# Editing a minibinder against a Streptomyces NIPSNAP family protein

This site on a NIPSNAP family protein from Streptomyces posed a mixed chemical problem. Helical phenylalanines offered a nonpolar surface, while the strand and loops around them presented arginines and acidic side chains. A binder had to cover the rings without stranding charged groups away from water or a partner.

Target sequence: MAPFTDGLIASGGFLRDLAGALEEWLRRWRAEYLPGAVGRGMTEERLWHAWTGPDTVTVRILWSLPDSGAFFAARAAAGADPRVAAFWAYTDEIALDRDRHVLEPVARVHEEVAT

Starting binder sequence: RRRVREEDVDLEARIVRDENGRLVLKASYPLGDGKIHHLVLYVFSYDEAYRNIALLRRYVAEELS

All structures and binding outcomes here were computed, and none was measured.

In the starting model, binder L39, L41, L55, L56 and Y59 gathered around target F72, and binder F44 lay against target R98, D99 and R100. Binder E48 and R58 formed salt bridges with target R100 and E104, respectively. Each trial edited the incumbent, the best design so far, and was compared with it. Edits always name binder residues.

## Trial 1: F44Y

F44Y was predicted to bind much more weakly. Tyrosine added only a hydroxyl to the ring lying against target R98, D99 and R100, yet no reliable complex emerged. That hydroxyl may have lacked a hydrogen-bond partner.

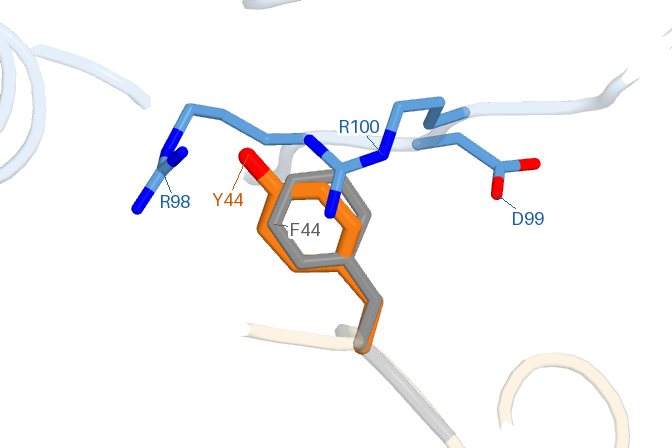
F44Y overlaid on the incumbent's pose, with the old side chain gray, the new one orange and target R98, D99 and R100 blue. The close-ups each come from a single predicted structure, whose polar contacts are dashed; some don't hold up in repeat predictions, and the text doesn't count them.

## Trial 2: V40Q and F44D

V40Q with F44D ranked far worse, and the binder's placement became uncertain. Binder V40 had only grazed target A76. Aspartate at 44 removed a packing ring and may have repelled target D99, although neither edit was tested alone.

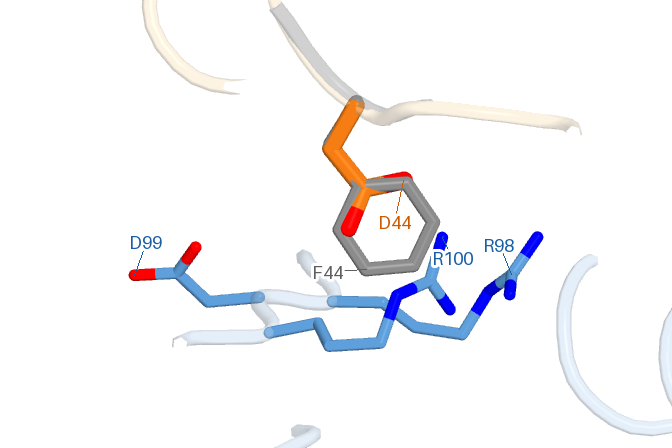
F44D overlaid on the incumbent's pose beside target R98, D99 and R100.

## Trial 3: R22M and L55Q

R22M with L55Q was computed to be unfavorable, with no dependable pose. Binder R22 had made no lasting contact, whereas L55 had touched target F71, F72 and V102. An amide plausibly suited that greasy patch less well than leucine.

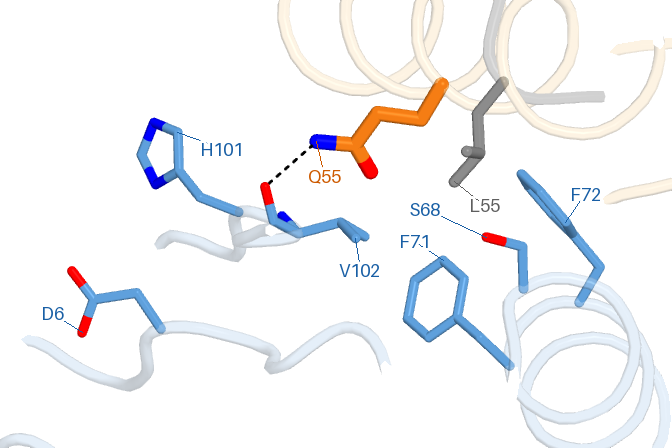
L55Q with target S68, F71, F72 and V102.

## Trial 4: E12T and F44W

The pair E12T and F44W was predicted to be strongly deleterious. Binder E12 had no stable target contact, and tryptophan enlarged the ring facing target R98, D99 and R100. Without a trustworthy pose, the contacts could not identify the cause.

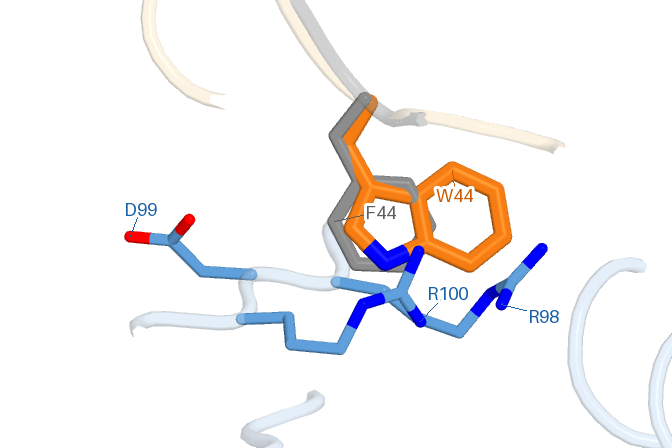
F44W overlaid on the incumbent's pose beside target R98, D99 and R100.

## Trial 5: L39M and E48Q

With L39M and E48Q, the design was predicted to bind far more weakly and could not be placed reliably. Glutamine lacked the charge that had paired binder E48 with target R100, while flexible methionine replaced a leucine touching target F72. Either change could have contributed.

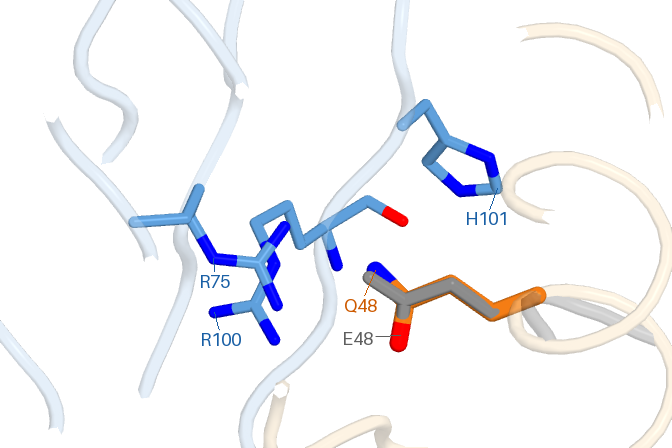
E48Q overlaid on the incumbent's pose near target R75, R100 and H101.

## Trial 6: E48Q and L55Y

Combining E48Q with L55Y ranked far worse, leaving the pose unresolved. A second loss involving E48Q suggested that the salt bridge to target R100 mattered, though a new hydroxyl near target F71, F72 and V102 might also have been costly.

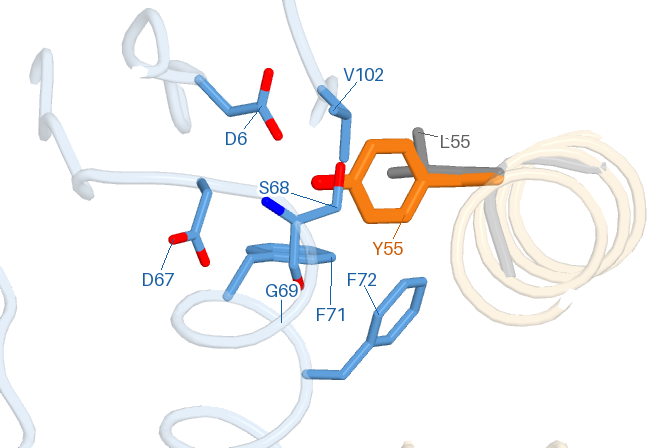
L55Y overlaid on the incumbent's pose near target S68, F71, F72 and V102.

## Trial 7: Y42D and Y50A

Y42D with Y50A was predicted to bind more tightly, and both edits entered the incumbent. Binder position 42 kept its backbone hydrogen bonds to target R75 and R100, while position 50 made no steady contact before or after. Elsewhere, binder L41 reached target A76, and binder R51 gained a salt bridge to target D99 and a hydrogen bond to the target R100 backbone. Negative charge probably suited the nearby arginines, but the gain belonged to the pair.

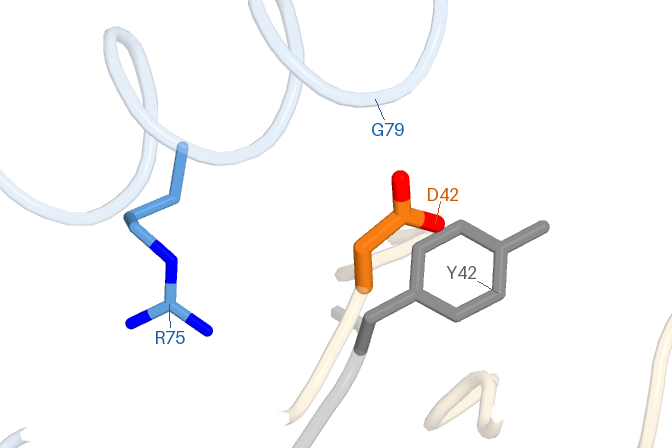
Y42D with target R75 and G79.

## Trial 8: R51K and L55H

R51K with L55H was predicted to be roughly neutral, so the incumbent stayed. Lysine lost the arginine's contacts with target D99, R100 and H101. Histidine left target V102 but stayed against F71 and F72 and hydrogen-bonded to S68. Gains and losses may have cancelled.

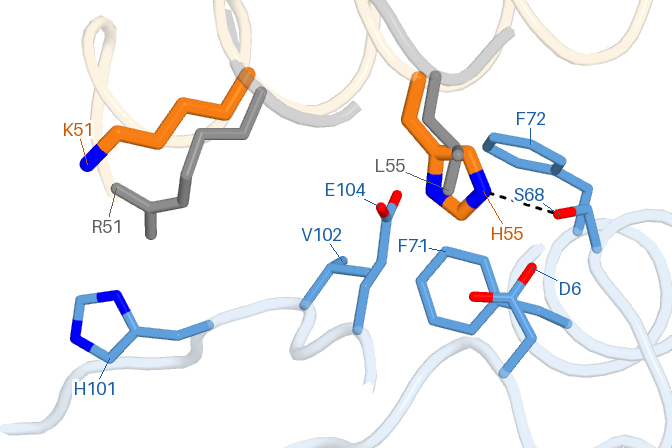
L55H and R51K with target S68, F71, F72, H101 and V102.

## Trial 9: D42N

D42N alone ranked worse, with no convincing pose. Asparagine resembles aspartate in size and has the same backbone for bonding to target R75 and R100, but it is uncharged. This isolated edit therefore suggested that the negative charge itself was useful.

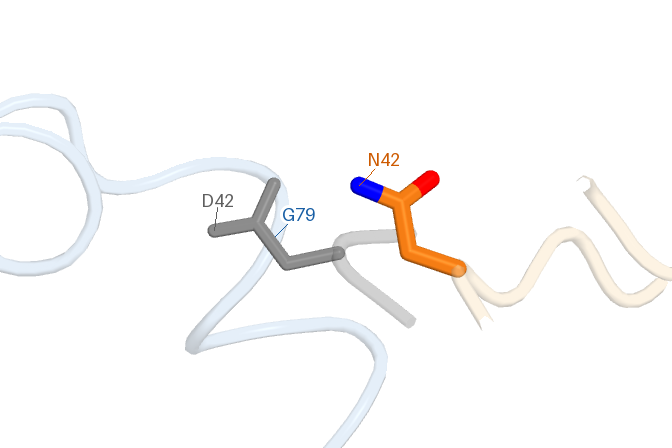
D42N beside target G79.

## Trial 10: D42Q and F44K

D42Q with F44K was computed to be highly unfavorable, and the docking was unreliable. Binder F44 had by then rested on target W88 as well as R98, D99 and R100. Losing that ring and an acid, while adding positive charge, probably made a poor match for the target's arginines.

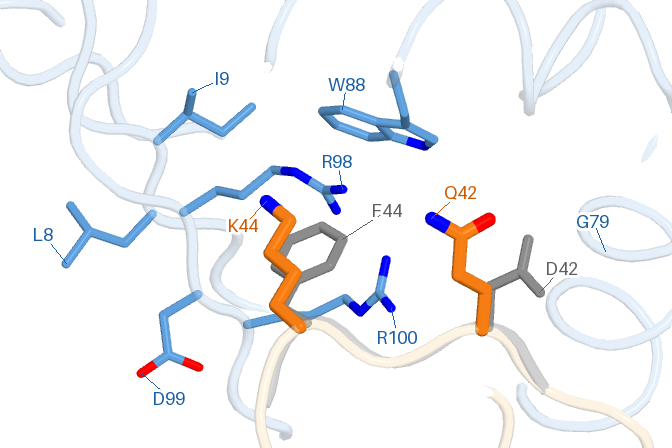
F44K and D42Q overlaid on the incumbent's pose near target G79, W88, R98, D99 and R100.

## Trial 11: L55F

L55F was predicted to bind much more tightly and was carried forward. Phenylalanine retained leucine's contacts with target F71, F72 and V102 and extended to P3 and S68. The larger, flat ring probably filled this hydrophobic patch more completely without burying a polar group.

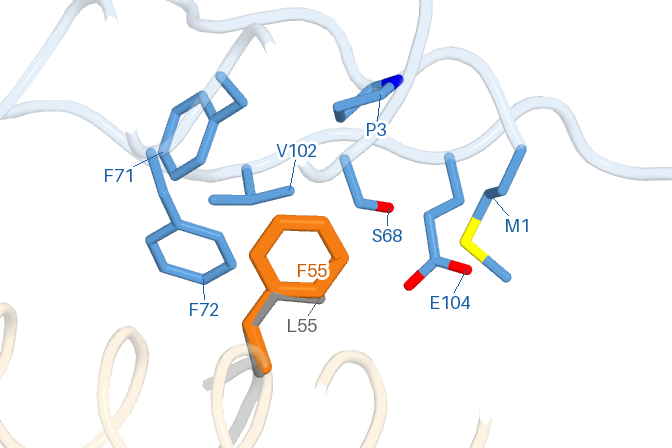
L55F with target P3, S68, F71, F72 and V102.

## Trial 12: L39F and V43W

Together, L39F and V43W ranked far worse and gave no credible pose. Binder L39 had rested on target F72, while binder V43 had only brushed target R75 and R100. One or both larger side chains may have crowded the interface, since light contact need not mean spare room.

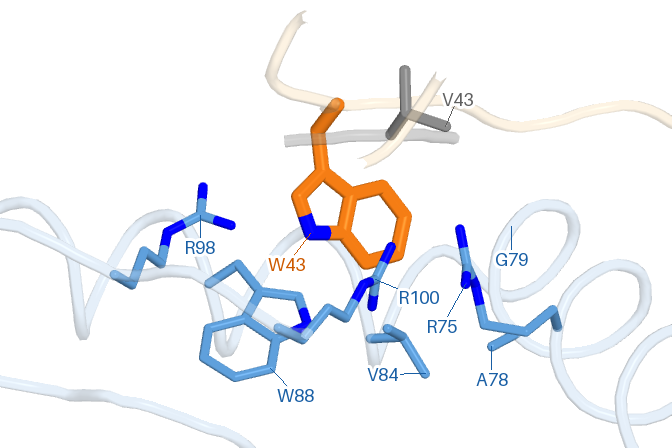
V43W overlaid on the incumbent's pose near target R75, W88 and R100.

## Trial 13: L41F and L56M

L41F with L56M was predicted to be strongly deleterious. Both new side chains still touched target F72, but binder position 41 lost target A76. Binder D42 also lost target G79, and binder F55 lost target P3, suggesting that the altered shapes had shifted the wider fit.

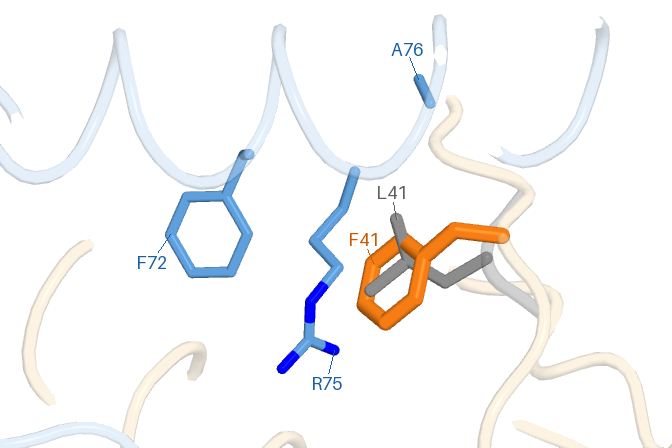
L41F with target F72, R75 and A76.

## Trial 14: F44Y and N52K

For F44Y with N52K, much weaker binding was predicted, with no secure pose. Tyrosine repeated an edit that had fared poorly alone. Lysine replaced an asparagine hydrogen-bonded to target R75, potentially bringing like charges together.

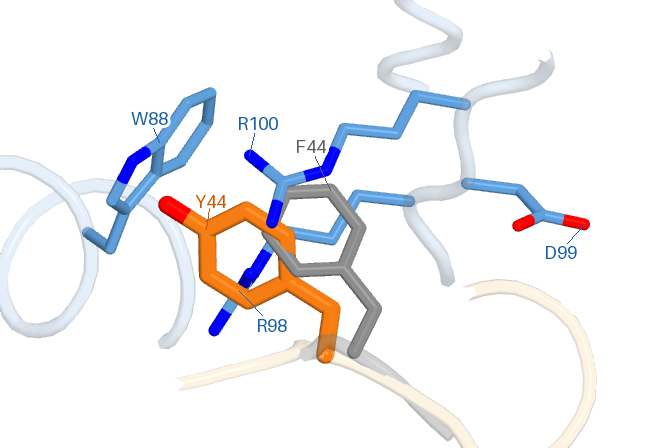
F44Y overlaid on the incumbent's pose beside target W88, R98, D99 and R100.

## Trial 15: R51Y

R51Y was computed to be very unfavorable. Tyrosine hydrogen-bonded to target E104 and the V102 backbone, but gave up the salt bridge to target D99 and the contacts with R100 and H101. Packing against target G79 and P3 was lost elsewhere. The new bonds apparently could not replace the arginine's network.

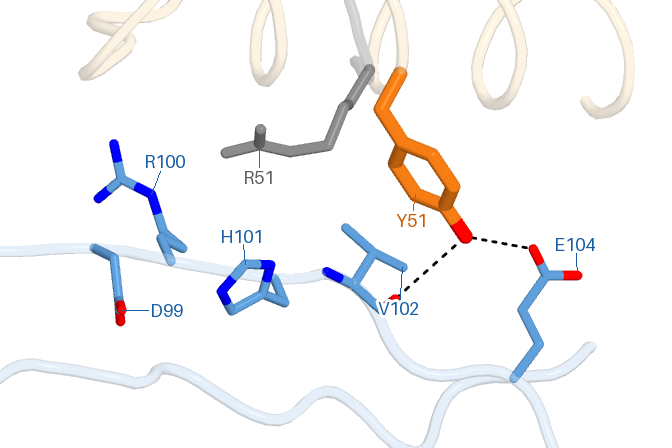
R51Y with target D99, R100, H101, V102 and E104.

## Trial 16: D42Q and R58T

The design carrying D42Q and R58T ranked far worse. Glutamine kept the backbone bonds to target R75 and R100 but no longer touched G79, and threonine lost the salt bridge to target E104. Each edit removed a charge complementary to the target, a plausible reason for the decline.

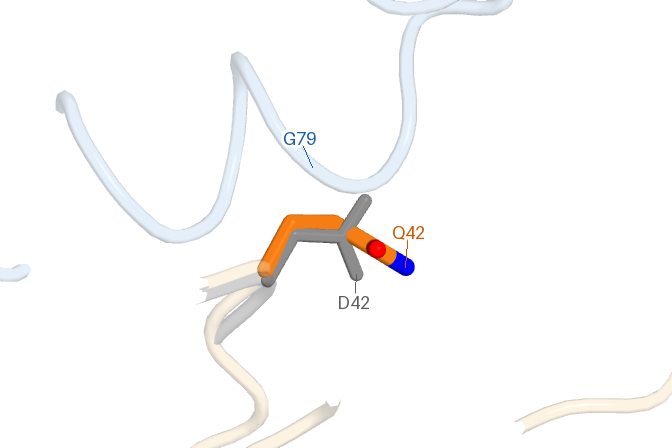
D42Q beside target G79.

## Trial 17: F44W and Y59K

F44W with Y59K was predicted to be beneficial, and the pair joined the incumbent. Tryptophan kept the contacts with target W88, R98, D99 and R100. Lysine left target G69 and F72, touched F4, and formed salt bridges with D6 and E104. Binder Y29 gained target F4, and binder L31 gained target P3 and F4, although binder F55 lost target P3.

F44W had fared badly alongside E12T in the starting design. Its effect may have depended on the surrounding sequence, or the accompanying edits may have decided both outcomes.

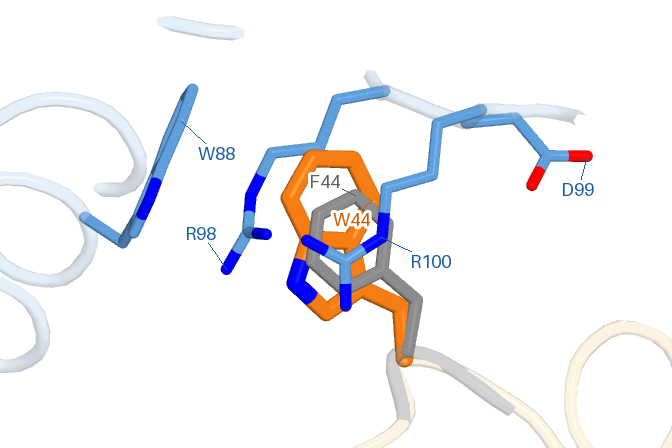
F44W with target W88, R98, D99 and R100, the previous binder overlaid on the new pose.

## Trial 18: N52Q and F55W

N52Q with F55W was predicted to bind more weakly. Tryptophan preserved the phenylalanine's contacts and added a hydrogen bond to target E104. However, glutamine traded a hydrogen bond to target R75 for contact with F71, and binder D42 lost its backbone bond to the same arginine. Loosening the hold on target R75 may have outweighed the addition.

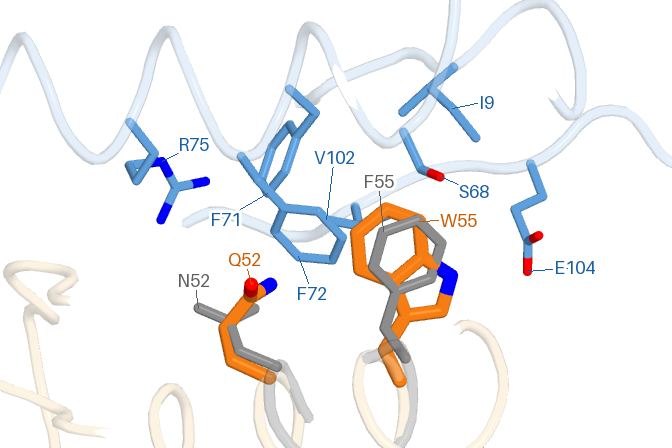
F55W and N52Q with target F71, F72, R75 and E104.

## Trial 19: E48D and R58Y

E48D with R58Y was computed to be highly unfavorable. The shorter acid still paired with target R100 but lost the salt bridge that binder E48 had by then formed with target R75. Tyrosine only skimmed target E104, where arginine had made an ion pair, and binder R51 lost a hydrogen bond to target H101. Both reach and charge may have mattered.

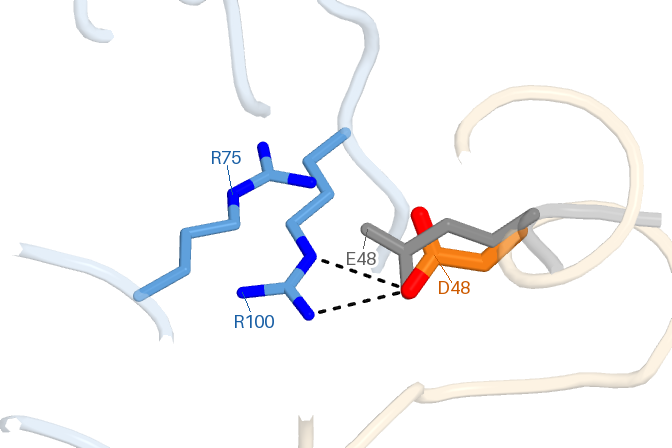
E48D with target R75 and R100.

## The final design

The best design came from trial 17 and carried Y42D, F44W, Y50A, L55F and Y59K. It ranked far better than the start, and its interface was predicted with confidence.

Final binder sequence: RRRVREEDVDLEARIVRDENGRLVLKASYPLGDGKIHHLVLDVWSYDEAARNIAFLRRKVAEELS

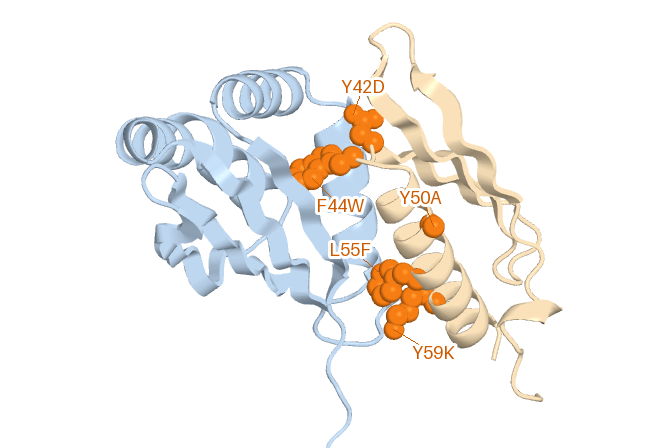
The final complex, with the target pale blue, the binder pale orange and side chains differing from the start shown as orange spheres.

## What this target wants from a binder

The predictions favored a hydrophobic center, with phenylalanine at binder position 55 against target F71, F72 and V102, the clearest gain from a single edit. Leucines at binder positions 39, 41 and 56 supported it along the target helix. At binder position 44, phenylalanine or, in the final context, tryptophan covered target W88, R98, D99 and R100.

Around these, the models favored complementary polar groups. Binder D42, E48 and N52 engaged the region of target R75 and R100, while binder R51, R58 and K59 met the acidic target residues D99, E104 and D6.

The single edits to avoid were tyrosine at binder position 44 or 51 and asparagine at 42. Paired edits argued, less conclusively, against charge at binder position 44, extra bulk at 39, 41 or 43, a neutral or shorter side chain at 48, and loss of the arginine at 58.